# Sequence changes in a minibinder against a sigma-70 region 4 protein

The target was the RNA polymerase sigma-70 region 4 domain-containing protein from *Hominibacterium faecale*.

Target sequence: MTKERLEQLKYIERSLKSVQDDIKHLNRQIASSTGRTFTDVTKGSMPAHPYIERHYEIQGIDMSHYDRLCIKLREKEAELQKKLLELENWLEGIEDEKLYLIFRLRYRDGMTTKQIGDELGYTQSAISRKINDYMRNG

Starting binder sequence: SILLQRAFDIADEIRDLLDEVENNDELSFDEKFGMLDEVDGKLAELQAVIDEMKAEGEDTEVPDIFFQYLSVVAKFLRRLVKIAQAQ

Structure prediction before any mutation:
Amino acid sequence: MTKERLEQLKYIERSLKSVQDDIKHLNRQIASSTGRTFTDVTKGSMPAHPYIERHYEIQGIDMSHYDRLCIKLREKEAELQKKLLELENWLEGIEDEKLYLIFRLRYRDGMTTKQIGDELGYTQSAISRKINDYMRNG
Amino acid sequence: SILLQRAFDIADEIRDLLDEVENNDELSFDEKFGMLDEVDGKLAELQAVIDEMKAEGEDTEVPDIFFQYLSVVAKFLRRLVKIAQAQ
């Protein structure tokens, strides 16, 4: 693991949370559609709103399109988790608990060295030195 | 597939428990360890679903990654709770 690779991985958590939020949104749309069938809609009262109409059309076509979109999002989620696995496995190899916490806050949680210093009671320069010394020595 | 959807649901349940352990500072240490024990049980359930998918010849690449990732996150959150308890 290099410091350059750690910097590349630093923001993957935010992307993963975004994909997971998209999955939650899609799942809520699917649950709403299956719980509100429009097969019982009275004559002439079909919703004309573009969002509701698109939602109804998906029900009418078959849930297979939603399944494909869900699978695509799950594949993206797995892709991002695979990158985070590289980071998490490397972090687990840090034996010093305080240093482990510093690297986690820096590279998993994306905190600045100043924010980490404020949280842990160190100066920003002390945090930066601890990171650089570990990356140099192993 | 029914098994794949079950795997997704279990993975989502695990993630929700892990998010609660990480983010709810009002939980006691005993409550957090209890939730992590529940996560271990759900990880075993997820592995069982994955094993059944393999027996049926289904592609398990995605749920295998979910299992590996969530196992590592659970292990590391348990490490963090232990660190906090030792203070």

All structures and the effects of each sequence change were inferred by computation, not measured.

## Design 1: R15L

Binder R15, in helix 1, rested against target Q20 and lay near the like-charged K24. All told, the R15L variant was predicted to bind more weakly than the starting design, which remained the current lead. Leucine only grazed target Q20 and E77, and binder V62 lost contact with target R74. A purely nonpolar side chain may have suited these polar surroundings poorly.

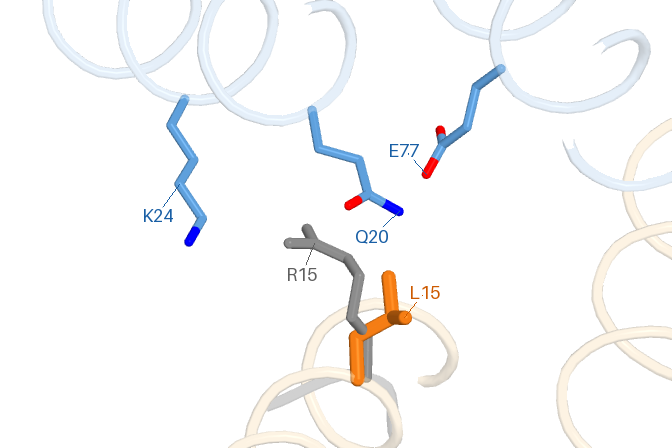
R15L beside target Q20, K24 and E77, with the old side chain in gray, the new one in orange and target residues in blue. The close-ups each come from a single predicted structure, whose polar contacts are dashed; the discussion ignores those that don't recur across predictions.

## Design 2: M35I

Binder M35, in helix 2, made no lasting contact with the target. The M35I design was a tighter predicted binder and became the current lead. Isoleucine also stayed clear of the target, but binder Q68 gained contact with target L85, and binder D12 no longer lay near the like-charged target E77. The effect was presumably indirect, perhaps through altered packing of the binder's own helices.

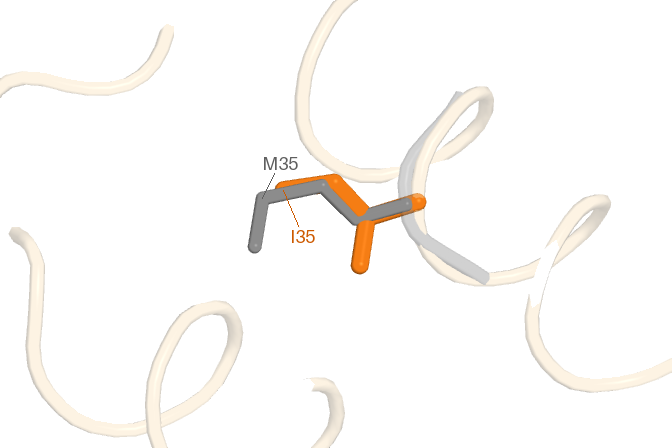
M35I, with no target residue close enough to be drawn.

## Design 3: F66M

Binder F66, in helix 3, lay against target R74, E77, A78 and Q81. With F66M, predicted binding held steady, and the change was not kept. Methionine retained only the R74 contact, while binder D12 and R15 came near like charges on target E77 and K24, respectively. The ring's broader coverage appeared dispensable.

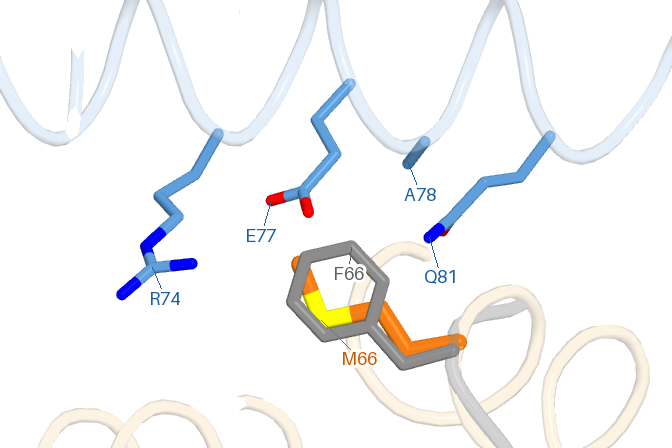
F66M with target R74, E77, A78 and Q81.

## Design 4: V72A

Binder V72, in helix 3, touched target L85 and E88. Introduced into the current lead, V72A produced no net change in computed binding and was set aside. The smaller alanine hardly reached either residue, suggesting that valine's packing here contributed little.

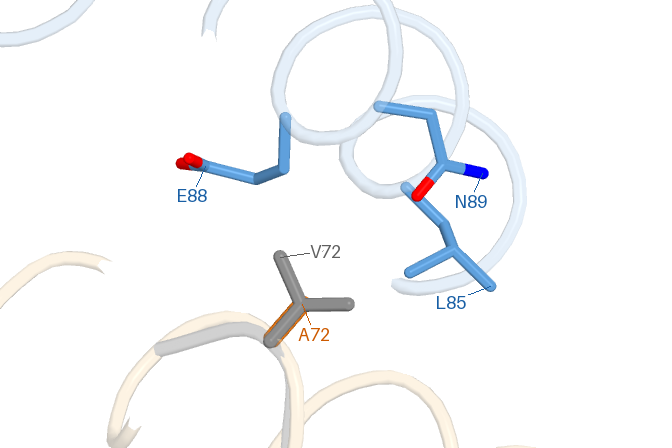
V72A near target L85, E88 and N89.

## Design 5: I65N

Binder I65, in helix 3, packed against target A78 and K82. In this binder, I65N sharply reduced predicted binding and was discarded. Asparagine kept K82 but lost A78, and binder F8, F66 and Y69 lost contact with target I71, Q81 and L16, respectively. A polar amide was probably a poor partner for the methyl group of A78, and the disturbance seemed to spread along the interface.

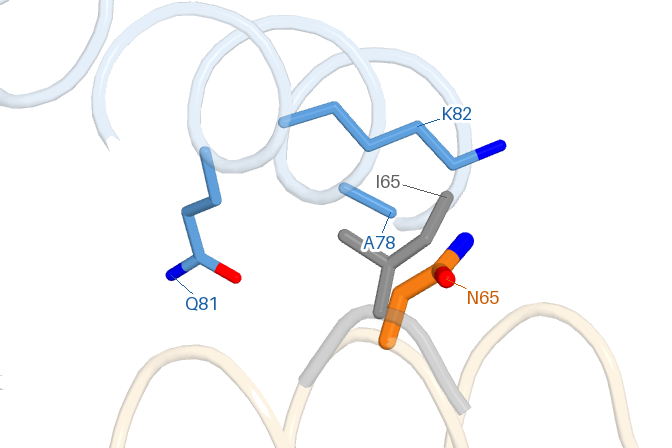
I65N with target A78, Q81 and K82.

## Design 6: Y69D

Binder Y69, in helix 3, sat against target L16, Q81, L84 and L85. All told, the Y69D variant was expected to bind far more weakly, and the current lead stood. The complex could not be modelled with confidence, so no new contacts could be assigned. Replacing a large ring with a short, charged side chain probably left the leucine patch uncovered and made burial costly.

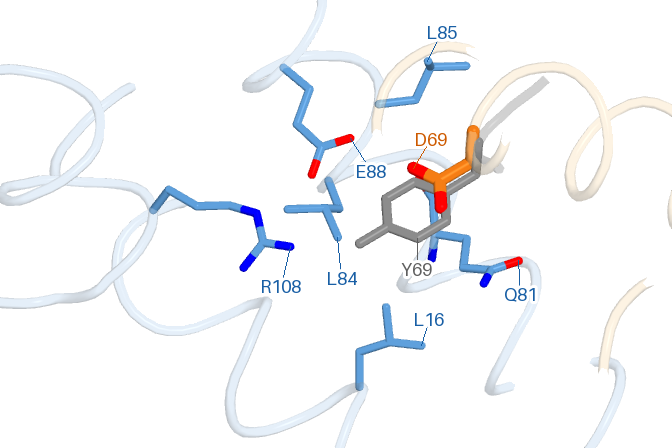
Y69D with target L16, Q81, L84, L85, E88 and R108.

## Design 7: I83H

Binder I83, near the end of helix 3, contacted target E97, Y100 and L101. The I83H design was a looser predicted binder than the current lead and was dropped. Histidine made no persistent target contact. Binder F76 parted from target E88, and binder R79 lost its salt bridge and backbone hydrogen bond to target E92.

New links, from binder Y69 to target R108 and binder K75 to target E92, evidently did not compensate. The polar ring probably fitted this site less well than an aliphatic chain.

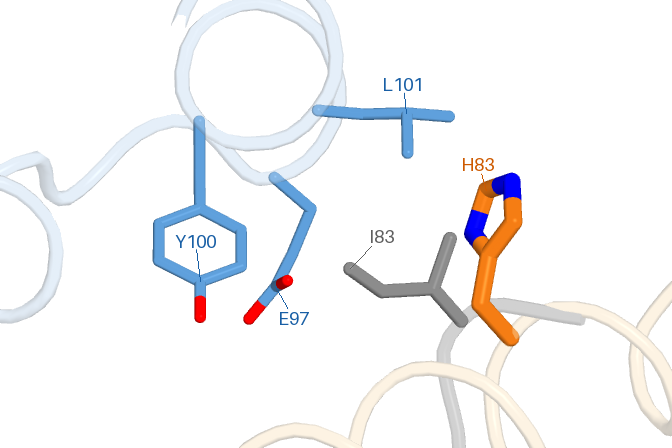
I83H with target E97, Y100 and L101.

## Design 8: L80W

Binder L80, in helix 3, rested on target Y100 and R104. With L80W, predicted binding deteriorated, and leucine was retained. Tryptophan merely brushed target L101. Although binder Y69 gained a hydrogen bond to target R108, binder F76 lost target E88, and binder R79 lost its hydrogen bonds to the backbone of target E92 and I94. The bulky indole likely displaced this end of the helix.

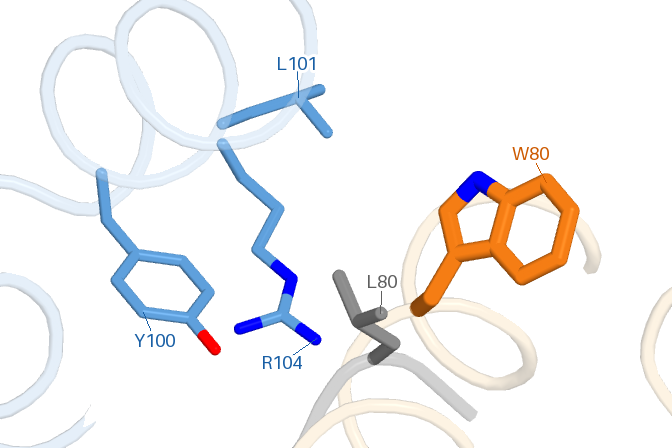
L80W with target Y100, L101 and R104.

## Design 9: F76R

Binder F76, in helix 3, packed against target E88. Introduced into the current lead, F76R produced a gain in predicted binding, making M35I+F76R the new lead. Arginine formed a salt bridge with E88 and lay along target R104 and R108 despite their like charge. Binder Y69 and L80 lost contact with target L85 and R104, respectively, and binder D12 again neared target E77.

The gain plausibly came from a side chain that could both bond with E88 and reach the target arginines, whose flat guanidinium groups allow stacking.

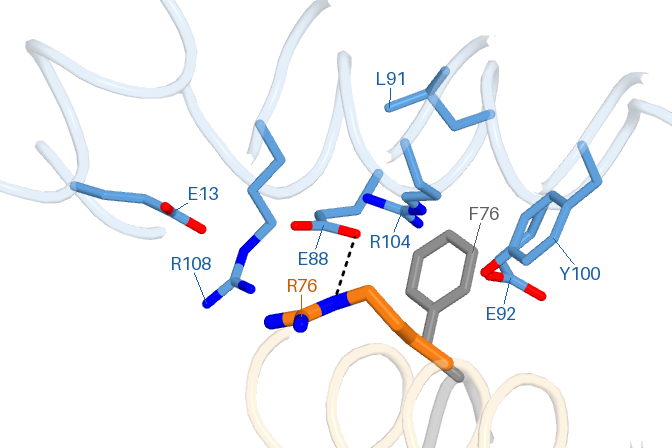
F76R with target E13, E88, L91, E92, Y100, R104 and R108.

## Design 10: R15S

In the current lead, binder R15 still touched target Q20 and lay near K24. In this binder, R15S did not appreciably alter predicted binding and was not adopted. Serine scarcely reached Q20, so losing that contact was unlikely to explain the leucine result. Polarity may have mattered more, although leucine was tested in an earlier lead.

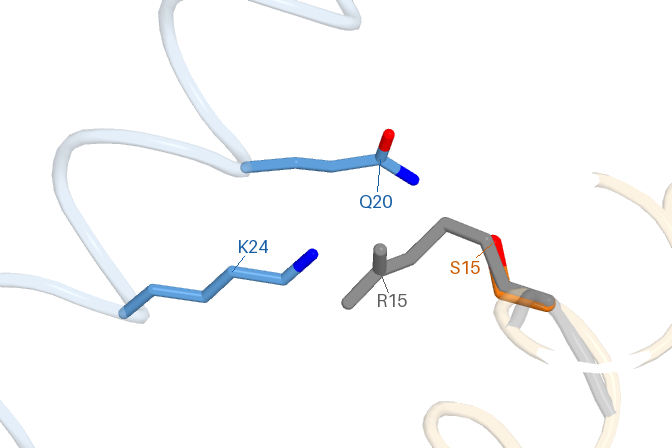
R15S with target Q20 and K24.

## Design 11: I65T

Binder I65 now contacted target A78, Q81 and K82. All told, the I65T variant was predicted to bind about as well as the current lead, which was retained. Threonine kept A78 and K82, and binder E61 gained a salt bridge with K82. Unlike asparagine, threonine shares isoleucine's branched shape and carries a methyl group, which may have preserved the fit against A78.

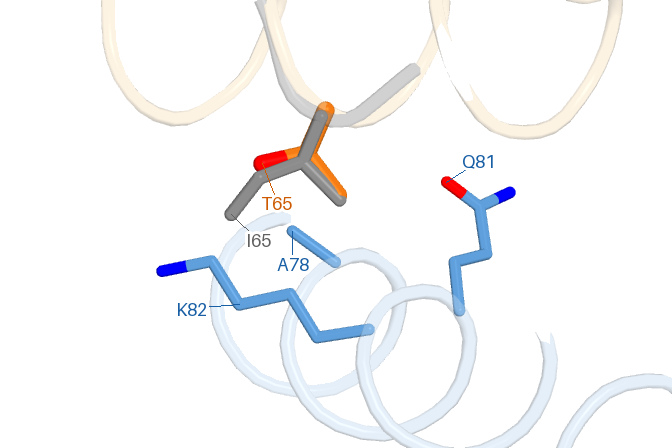
I65T with target A78, Q81 and K82.

## Design 12: R76W

Binder R76 paired with target E88 and lay against R104 and R108. The R76W design was about as tight a predicted binder as the current lead, so arginine stayed. Tryptophan hydrogen-bonded to E88 and packed against target E88, E92, R104 and R108, while binder Y69 regained target L85. Positive charge thus seemed unnecessary: both side chains offered reach, a flat surface and a hydrogen-bond donor, the last of which phenylalanine lacked.

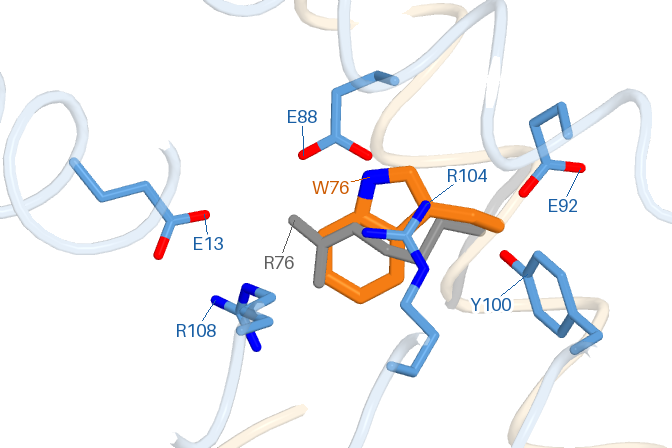
R76W with target E13, E88, E92, Y100, R104 and R108.

## Design 13: I83L

Binder I83 touched target E97 and Y100 in the current lead. With I83L, predicted binding held steady, and the change was not carried forward. Leucine made the same contacts, suggesting that the branching of the aliphatic chain mattered little here.

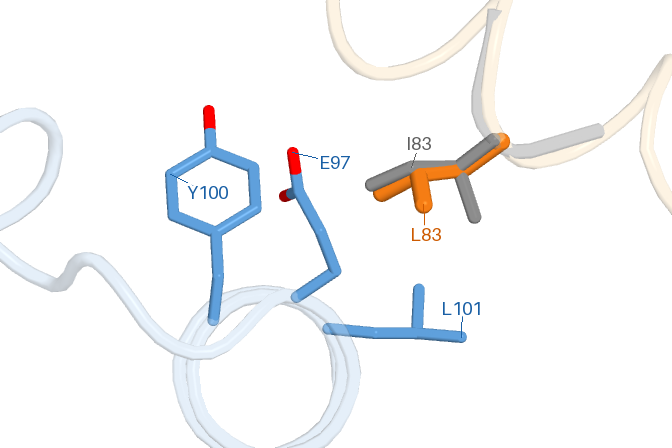
I83L with target E97, Y100 and L101.

## Design 14: R15Y

Binder R15, lying against target Q20 and near K24, was next replaced with tyrosine. Introduced into the current lead, R15Y produced no net change in modelled binding and was not kept. Tyrosine packed against Q20 and hydrogen-bonded to it, without evident benefit. Like arginine and serine, it carried a polar group, which may have been all this site required.

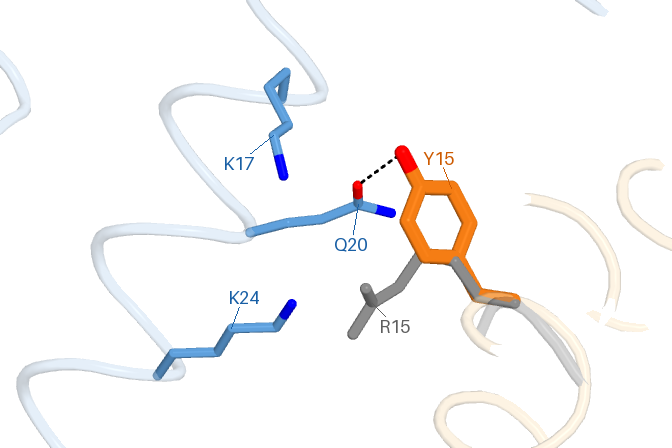
R15Y with target K17, Q20 and K24.

## Design 15: E22Q

Binder E22, in helix 1, formed a salt bridge with target R108. In this binder, E22Q left predicted binding essentially unaltered, and glutamate was retained. Glutamine hydrogen-bonded to R108 instead, suggesting that a neutral polar partner could stand in for the charged one.

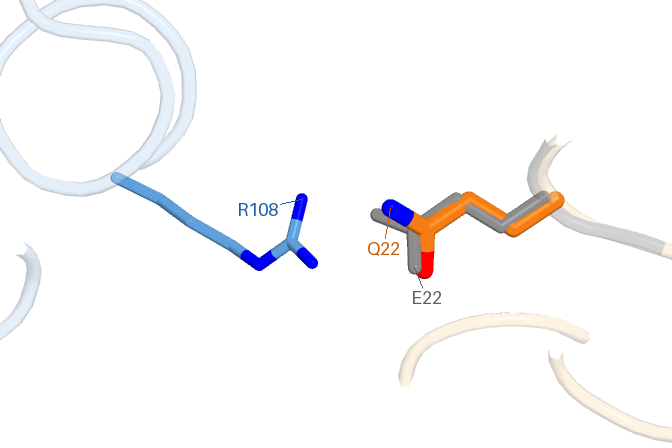
E22Q with target R108.

## Design 16: E22D

Binder E22, the partner of target R108, was next shortened to aspartate. All told, the E22D variant was expected to bind no differently, and the current lead stood. The salt bridge persisted, probably because the long, flexible arginine could accommodate a shorter acid.

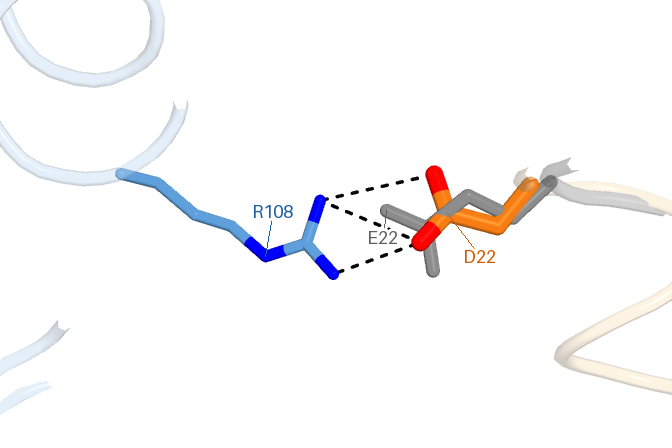
E22D with target R108.

## Design 17: I83M

Binder I83, resting on target E97 and Y100, was replaced with methionine. The I83M design matched the current lead in predicted binding and was not adopted. Methionine kept both contacts and also reached target L101. Together with leucine and histidine, this suggested that the site favored a nonpolar chain but gained little from extra length.

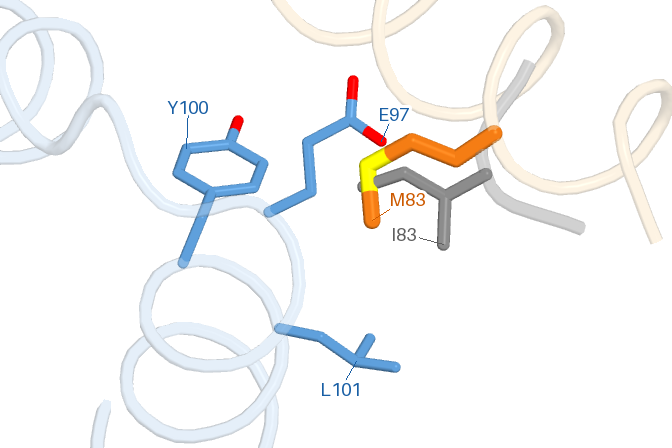
I83M with target E97, Y100 and L101.

## Design 18: R79M

Binder R79, in helix 3, hydrogen-bonded to the backbone of target E92 and of loop residues I94 and E95. It also formed salt bridges with target E92 and E97 and packed against Y100. With R79M, predicted binding deteriorated severely, and the change was rejected.

Methionine kept only Y100, while binder R76 and I83 lost contact with target R108 and Y100, respectively. The guanidinium group had probably anchored this end of the interface by supplying hydrogen-bond donors and positive charge to an acidic turn, which methionine could not do.

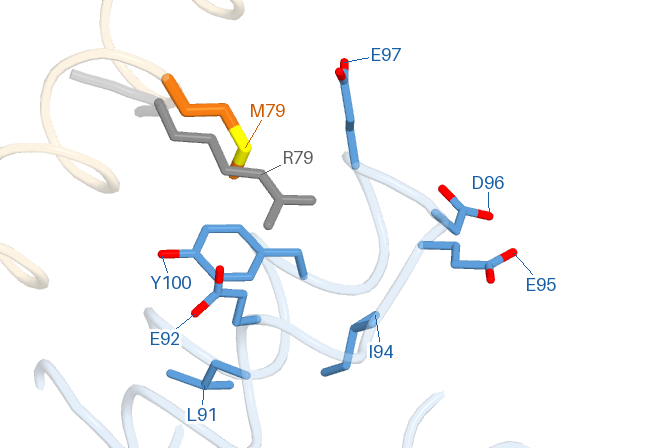
R79M with target L91, E92, I94, E95, D96, E97 and Y100.

## Final design: M35I+F76R

The best design overall carried M35I+F76R. It was predicted to bind far more strongly than the starting design, and its interface was modelled with confidence.

Final binder sequence: SILLQRAFDIADEIRDLLDEVENNDELSFDEKFGILDEVDGKLAELQAVIDEMKAEGEDTEVPDIFFQYLSVVAKRLRRLVKIAQAQ

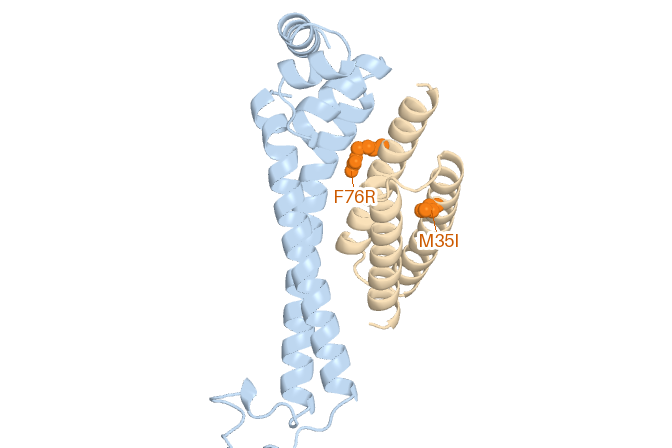
The final complex, with the target in pale blue, the binder in pale orange and side chains that differ from the start as orange spheres.

## What the predictions favored against this target

Binder helix 3 carried most of the interface, and predicted binding suffered most from changes at 65, 69 and 79. The predictions favored a branched side chain at 65, isoleucine or threonine, against target A78 and K82; tyrosine at 69, over the patch around target L16 and L84; and arginine at 79, facing the backbone and acids of target E92 to E97.

At binder position 76, they favored arginine or tryptophan, which bonded with target E88 and reached R104 and R108. Near target Y100, they favored leucine at 80 and isoleucine, leucine or methionine at 83. Away from the interface, isoleucine was preferred to methionine at 35.

Other binder positions were more forgiving. Position 15 accepted arginine, serine or tyrosine, and 22 accepted an acid or glutamine opposite target R108. Methionine at 66 and alanine at 72 were each tolerated. The predictions argued against asparagine at 65, charged aspartate at 69, nonpolar side chains such as leucine at 15 and methionine at 79, bulky tryptophan at 80 and polar histidine at 83.